Student: The target is a zinc finger CHC2-type domain-containing protein from Paraburkholderia: MPSDIIAVVSQFVSLQQGLRAYWGRCPFHDERGMTHFSVNPATQRFYCFGCGRGGGVDDFLRYIEERGKQR

The starting antibody Fv, numbered sequentially along each chain, is: VH: QVHLEESGGGLVKPGGSLRLSCVASGFTFNDYLMSWIRQAPGKGLEWLSYIARNNLLESNADSMKGRFTISRDNARSSLYLQVHSLRVEDTAVYYCARDHKVGGLNTNAFDHWGQGTLVTVSS VL: QSALTQPPSASGTPGQRVTISCSGSSSNIGRTYVHWYQQLPGTAPKLLIYSNNNRHSGVPDRFSGSRSGTSASLAISGLRSEDEADYYCAALDTDLDGFVFGTGTKVTVL

A model of the two together, with the target as the first chain:
Amino acid sequence: MPSDIIAVVSQFVSLQQGLRAYWGRCPFHDERGMTHFSVNPATQRFYCFGCGRGGGVDDFLRYIEERGKQR
Amino acid sequence: QVHLEESGGGLVKPGGSLRLSCVASGFTFNDYLMSWIRQAPGKGLEWLSYIARNNLLESNADSMKGRFTISRDNARSSLYLQVHSLRVEDTAVYYCARDHKVGGLNTNAFDHWGQGTLVTVSS
Amino acid sequence: QSALTQPPSASGTPGQRVTISCSGSSSNIGRTYVHWYQQLPGTAPKLLIYSNNNRHSGVPDRFSGSRSGTSASLAISGLRSEDEADYYCAALDTDLDGFVFGTGTKVTVL
Repeated sequence: MPSDIIAVVSQFVSLQQGLRAYWGRCPFHDERGMTHFSVNPATQRFYCFGCGRGGGVDDFLRYIEERGKQR
Repeated sequence: QVHLEESGGGLVKPGGSLRLSCVASGFTFNDYLMSWIRQAPGKGLEWLSYIARNNLLESNADSMKGRFTISRDNARSSLYLQVHSLRVEDTAVYYCARDHKVGGLNTNAFDHWGQGTLVTVSS
Repeated sequence: QSALTQPPSASGTPGQRVTISCSGSSSNIGRTYVHWYQQLPGTAPKLLIYSNNNRHSGVPDRFSGSRSGTSASLAISGLRSEDEADYYCAALDTDLDGFVFGTGTKVTVL
């Protein structure tokens, strides 16, 4: 069953609503900077302006799983 | 030596089209987010569009929506801006620029710019 | 498209300190990094300060940046004639899904 990307990502990232997308801190890298991670509910895609990772819900979950293995 | 070189500008009539090019050298083009920025004569800088590596995301400024298309050819280390339905207010120098990286992460500053290519829209 | 607000001009005599403000909003400076560019007459912009307060390679330490709330500031200490240029702030804007530049400040060395 496909899941809404906002619902999935918000379980891992504290998101703030912007005008067209939600924004937060990227969960895939250790930079503790400004809000560089976007999640667009219309396109159902995410993108990090810091590390350059992006994609859909399945890509997000795959990157989260990869981060967990590196621990 | 990082180098960016724009081309494809020139004189065009209102309603016309141009394809602007930016050829990159001296760095791994494929890894970088790239942008187009323009500057009308005597005016400030205006961001137009960006394209992320691997086409993961692209965005255009609202003022350009529907008239400008950004693209990249990683095999040729080239960035493009296709501009349609040109208007007099599109007269500007058009720059390509690359996103700055520190420690493998983008800062979202533009650390290298080309020399610019002039587009003049006039009857 | 929104722009970051800068004073249109600033001036000083050689050796003085000049500051340039950059006023934004919660969608840009309030939550993303601010960068500063110098544009000498007839040339492309050059990165001066990235991520609020870091000098780009080759930039003298008399240039400094700061950010507070939704505003940022560029300071030029020990003003020199070669500092006469236009200066722009810039930031990612989360409402525009894109970048925004400041309106620009022309610095004149008297």

Tutor: All structures and binding changes here are computed predictions, not measurements.

Student: The first trial is L:L96I, with L: marking the light chain, H: the heavy, and target residues unprefixed. What happens?

Tutor: Predicted binding is unchanged. In CDR-L3, leucine only grazes R20, while isoleucine hydrogen-bonds to it through the backbone, which needs no particular side chain. The starting sequence remains the working design.

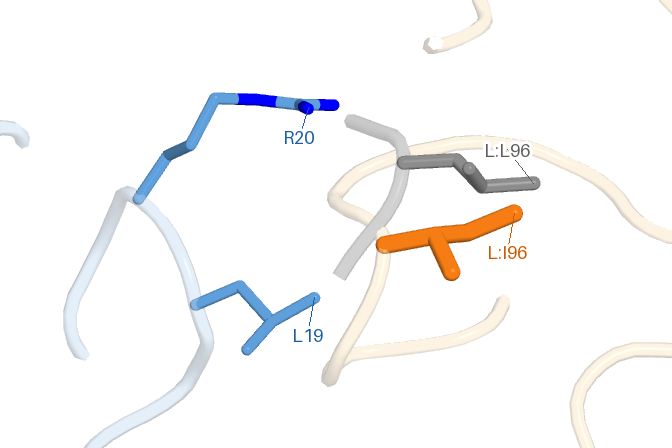
L:L96I near target L19 and R20, with the old side chain gray, the new one orange and the target blue. Dashes in these pictures mark polar contacts in a single prediction; the text counts only contacts that most of the models share.

Student: What about H:N106T/L:R31H?

Tutor: The modelled interaction gets weaker. In CDR-H3, threonine keeps the backbone pairing with G50 but loses asparagine's side-chain hydrogen bond to it. In CDR-L1, histidine replaces arginine's backbone pairing and packing at T35 with a different hydrogen bond. Either replacement could be responsible, and neither is kept.

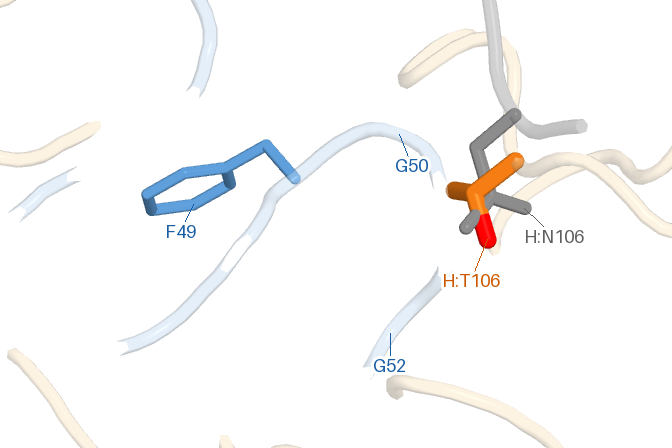
H:N106T with target F49, G50 and G52.

Student: And L:R31I alone?

Tutor: Predicted affinity holds steady. Isoleucine stops resting against T35 but preserves the backbone pairing, suggesting that arginine's charge and reach add little here. The working design stays.

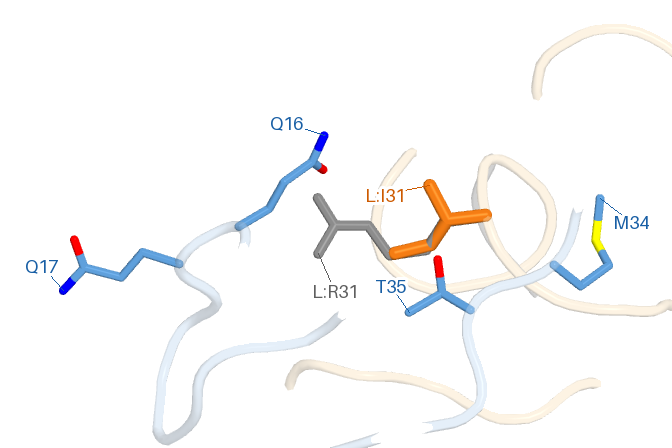
L:R31I with target Q16, Q17, M34 and T35.

Student: How does L:Y33W fare?

Tutor: It comes out level in the prediction and isn't adopted. This CDR-L1 tyrosine lies against M34 and H36, whereas tryptophan touches only M34. The larger ring finds no extra partner.

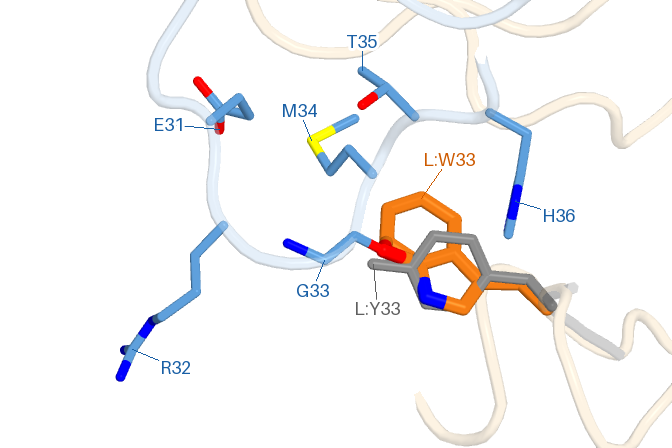
L:Y33W beside the target stretch from E31 to H36.

Student: What does L:T94D do?

Tutor: Predicted binding is about the same. In CDR-L3, aspartate still leans on W23 but exchanges the backbone hydrogen bond there for packing and a hydrogen bond with H36. Elsewhere, bonds form to L19 and R20 while others to G50 and T35 disappear. These shifts may cancel, and threonine stays.

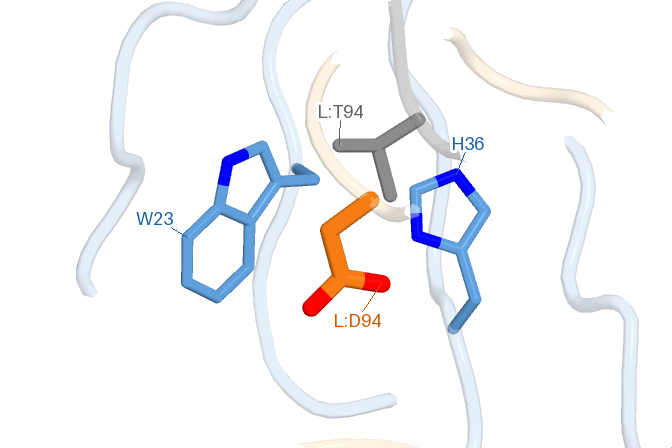
L:T94D with target W23 and H36.

Student: Next is H:N30D/H:L105I/L:L96I.

Tutor: The modelled interaction is essentially unaltered, so none is retained. H:30, in CDR-H1, has no lasting target contact in either form, and L:I96 has none this time. In CDR-H3, H:I105 covers H29 and C51 as leucine does and adds G50, so either hydrophobic shape seems to fit.

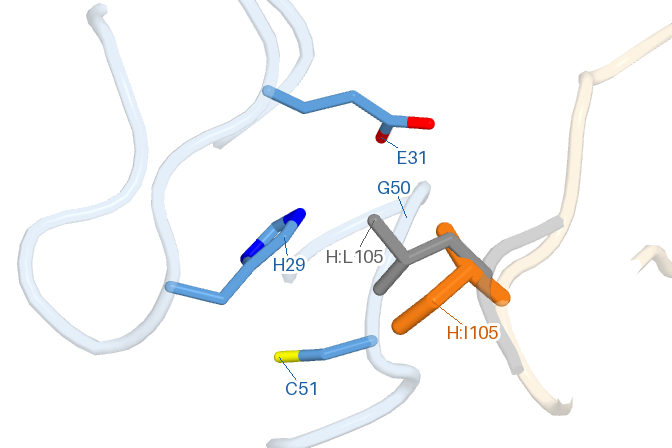
H:L105I with target H29, E31, G50 and C51.

Student: And L:T94M/L:L96I?

Tutor: Predicted affinity stays put, as does the working design. Methionine reproduces threonine's packing and backbone hydrogen bond with W23. L:I96 bonds through its backbone to R20, and H:L56 likewise to R45. With threonine, aspartate and methionine all accommodated, L:94 looks permissive.

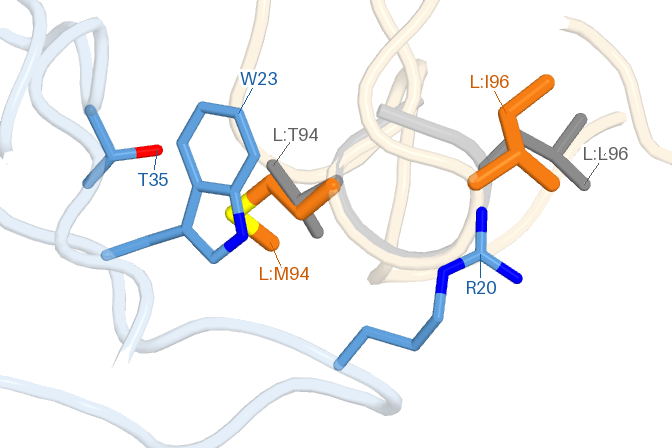
L:T94M/L:L96I with target R20, W23 and T35.

Student: What comes of H:N106L/L:R31Y/L:D95S?

Tutor: Predicted binding is unchanged, and the set is dropped. H:L106 keeps the G50 backbone pairing and adds contact with F49. L:Y31 leaves T35 for Q16. In CDR-L3, L:S95 gives up aspartate's hydrogen bonds to L19 and R20, but nearby L:D97 picks up L19, perhaps compensating. The hydrogen bonds lost in the second trial are missing here too, so their loss alone doesn't explain that result.

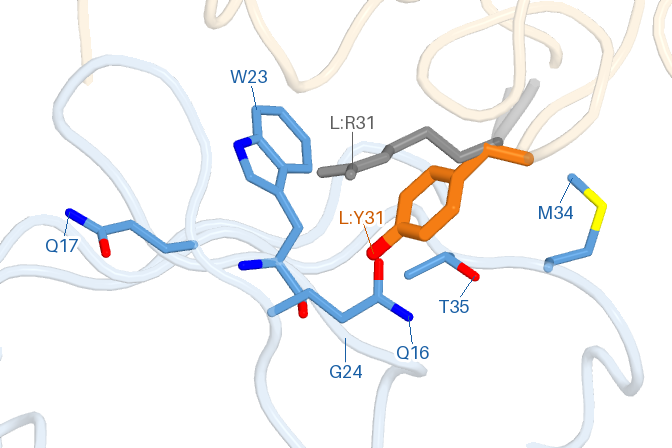
L:R31Y with target Q16, Q17, W23, G24, M34 and T35.

Student: How about H:N106R/L:G98E?

Tutor: The pair is predicted to boost binding and enters the working design. Arginine retains the G50 backbone pairing and lies along F49, G50 and G52. Glycines leave the target's backbone exposed, which plausibly suits a long, flexible side chain. L:F99 also reaches F49, and L:D95 pairs with the backbone of L19. L:E98, in CDR-L3, has no steady contact in this model, but the credit can't be divided.

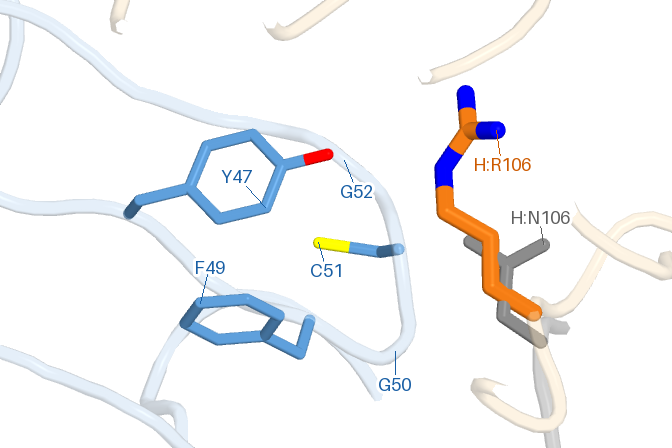
H:N106R with target Y47, F49, G50, C51 and G52.

Student: What happens with L:L92H?

Tutor: Predicted affinity is higher, and histidine is carried forward. In the working design, this CDR-L3 leucine touches H36 and F49, while histidine touches only F49. Its flat ring may suit that aromatic neighbor, or the benefit may be indirect: H:R53 now meets G52 and hydrogen-bonds to its backbone, and the backbone of L:R31 bonds to H36.

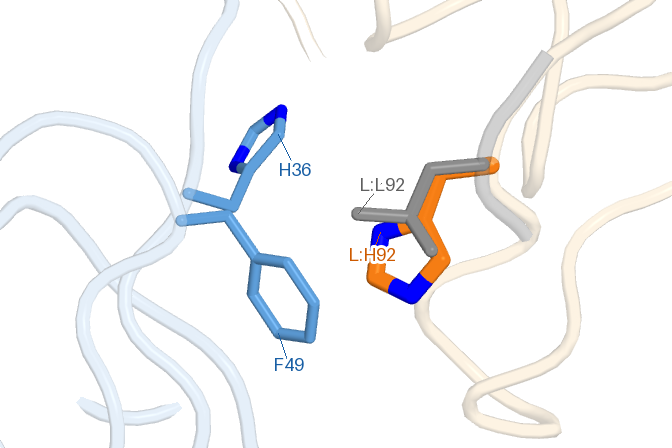
L:L92H with target H36 and F49.

Student: And L:D95N/L:L96S?

Tutor: Predicted binding is reduced, so both are set aside. L:D95 now pairs with the backbone of L19, R20 and A21 and hydrogen-bonds to W23, but asparagine holds only L19. Serine keeps the backbone bond to R20 yet loses leucine's hydrophobic contact with L19. A looser grip on this loop may be the cause, though serine at L:95 is tolerated in an earlier combination.

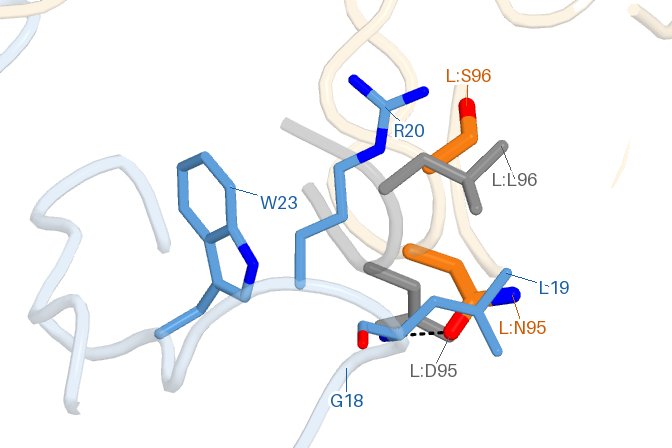
L:D95N/L:L96S with target G18, L19, R20 and W23.

Student: What about L:R31S/L:T32N?

Tutor: The modelled interaction gets much weaker, and the working design stands. L:R31 rests against W23 and H36, with a backbone bond to H36, which L:T32 also touches. Serine merely brushes M34, and asparagine skims M34 and H36. This part of CDR-L1 appears to lose its seat. Larger substitutes at L:31 are tolerated earlier, but serine's small size can't be separated from the change at L:32.

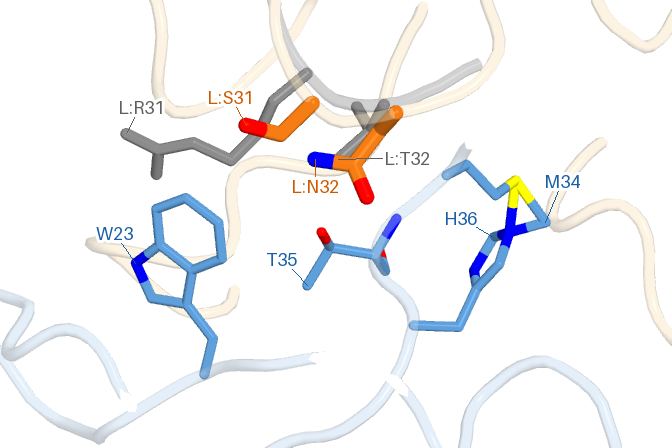
L:R31S/L:T32N with target W23, M34, T35 and H36.

Student: How does H:Y32R/H:N54G/H:L57A do?

Tutor: It comes out ahead in the prediction and becomes the working design. Neither H:32 in CDR-H1 nor H:54 in CDR-H2 contacts the target steadily, before or after. Alanine at H:57, also in CDR-H2, keeps Y47 but releases R45. Meanwhile H:S59 bonds to R20, and L:H92 and L:T94 engage W23, though L:R31 and L:D95 shed some contacts. A smaller side chain and a flexible glycine might let CDR-H2 settle differently, but the contacts don't single out a cause.

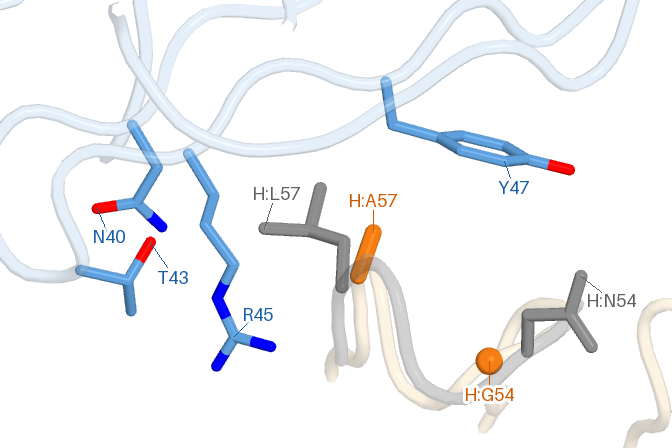
H:L57A/H:N54G with target N40, T43, R45 and Y47.

Student: What follows from H:Y50I/L:L96N?

Tutor: Predicted affinity is lower, so neither is kept. The CDR-H2 tyrosine lies against F49, and isoleucine loses touch with the target. L:N96 preserves the backbone bond to R20. H:R53 and H:R106 also stop resting on G52, despite new contacts elsewhere. Losing the aromatic contact is a plausible reason, though both trials with a polar L:96 fall behind.

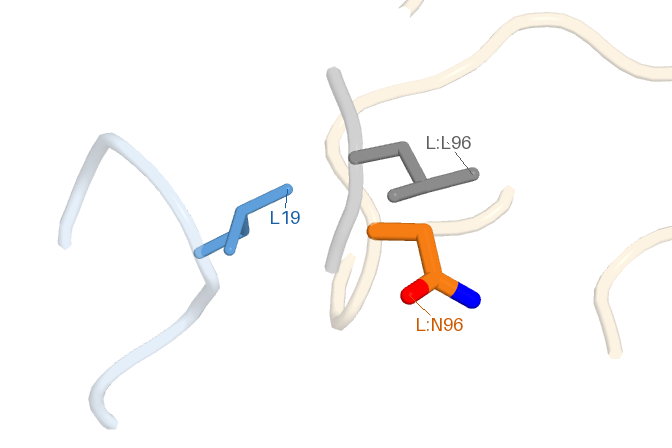
L:L96N beside target L19.

Student: And H:N108K/L:Y33W?

Tutor: This is predicted to diminish binding and is not adopted. In CDR-H3, H:N108 hydrogen-bonds to the backbone of F49. The longer lysine still touches F49 but bonds to T35 and H36 instead. L:Y33 by now hydrogen-bonds to E31 and the M34 backbone while lying along G33 to T35. Tryptophan, lacking the hydroxyl, only rests on M34 and H36. L:Y33W alone is neutral in the starting design, where those bonds are absent, so either lysine or the changed setting could account for the drop.

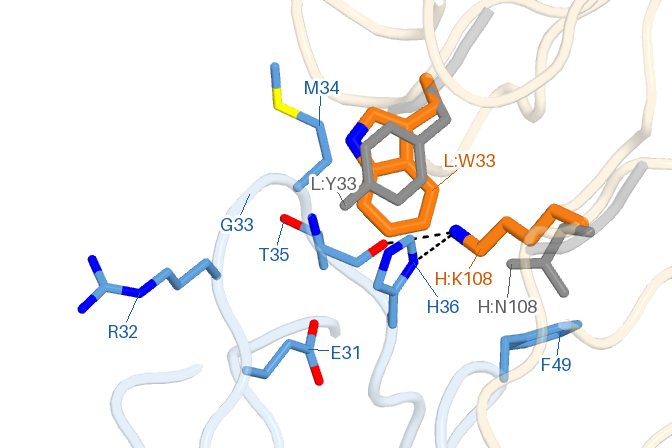
L:Y33W/H:N108K with target E31 to H36 and F49.

Student: Which design is best overall?

Tutor: The one carrying H:Y32R/H:N54G/H:L57A/H:N106R/L:L92H/L:G98E. Its predicted binding is greatly improved over the start, and its modelled interface is confident: VH: QVHLEESGGGLVKPGGSLRLSCVASGFTFNDRLMSWIRQAPGKGLEWLSYIARGNLAESNADSMKGRFTISRDNARSSLYLQVHSLRVEDTAVYYCARDHKVGGLRTNAFDHWGQGTLVTVSS VL: QSALTQPPSASGTPGQRVTISCSGSSSNIGRTYVHWYQQLPGTAPKLLIYSNNNRHSGVPDRFSGSRSGTSASLAISGLRSEDEADYYCAAHDTDLDEFVFGTGTKVTVL

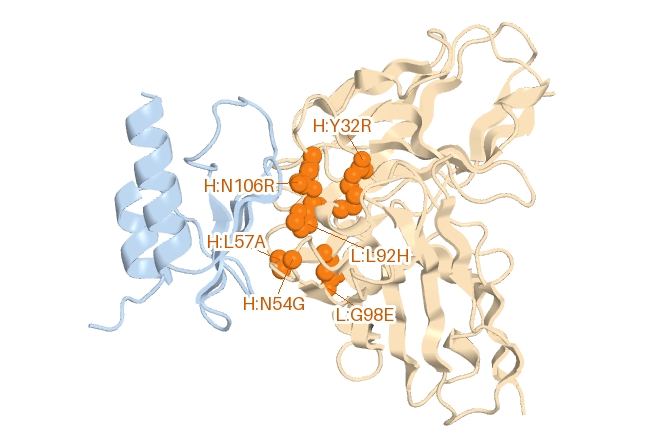
The final complex, with the target pale blue, the binder pale orange and side chains that differ from the start as orange spheres.

Student: What does this target want from a binder?

Tutor: The predictions favor surrounding F49 with rings and hydrophobic groups: H:L33, H:Y50, L:H92 and L:F99. Only L:H92 has a gain isolated to one replacement. In CDR-H3, they favor a hydrophobic H:105 against H29 and C51, a long arginine at H:106 across F49, G50 and G52, and a compact amide at H:108 bonding to the F49 backbone. Y47 is covered by CDR-H2, where alanine suffices at H:57.

On the light chain, L:Y33 offers a ring and hydroxyl to the E31–T35 stretch, and L:T32 sits against H36. L:94 accepts varied side chains beside W23. L:D95 and L:L96 hold L19 and R20 through their backbones, and L:E98 forms a salt bridge with R20 in the final model.

The predictions argue against shrinking L:31 while altering L:32, removing the H:50 ring, making L:96 polar, or enlarging H:108 and L:33 together, although each warning rests on combined replacements.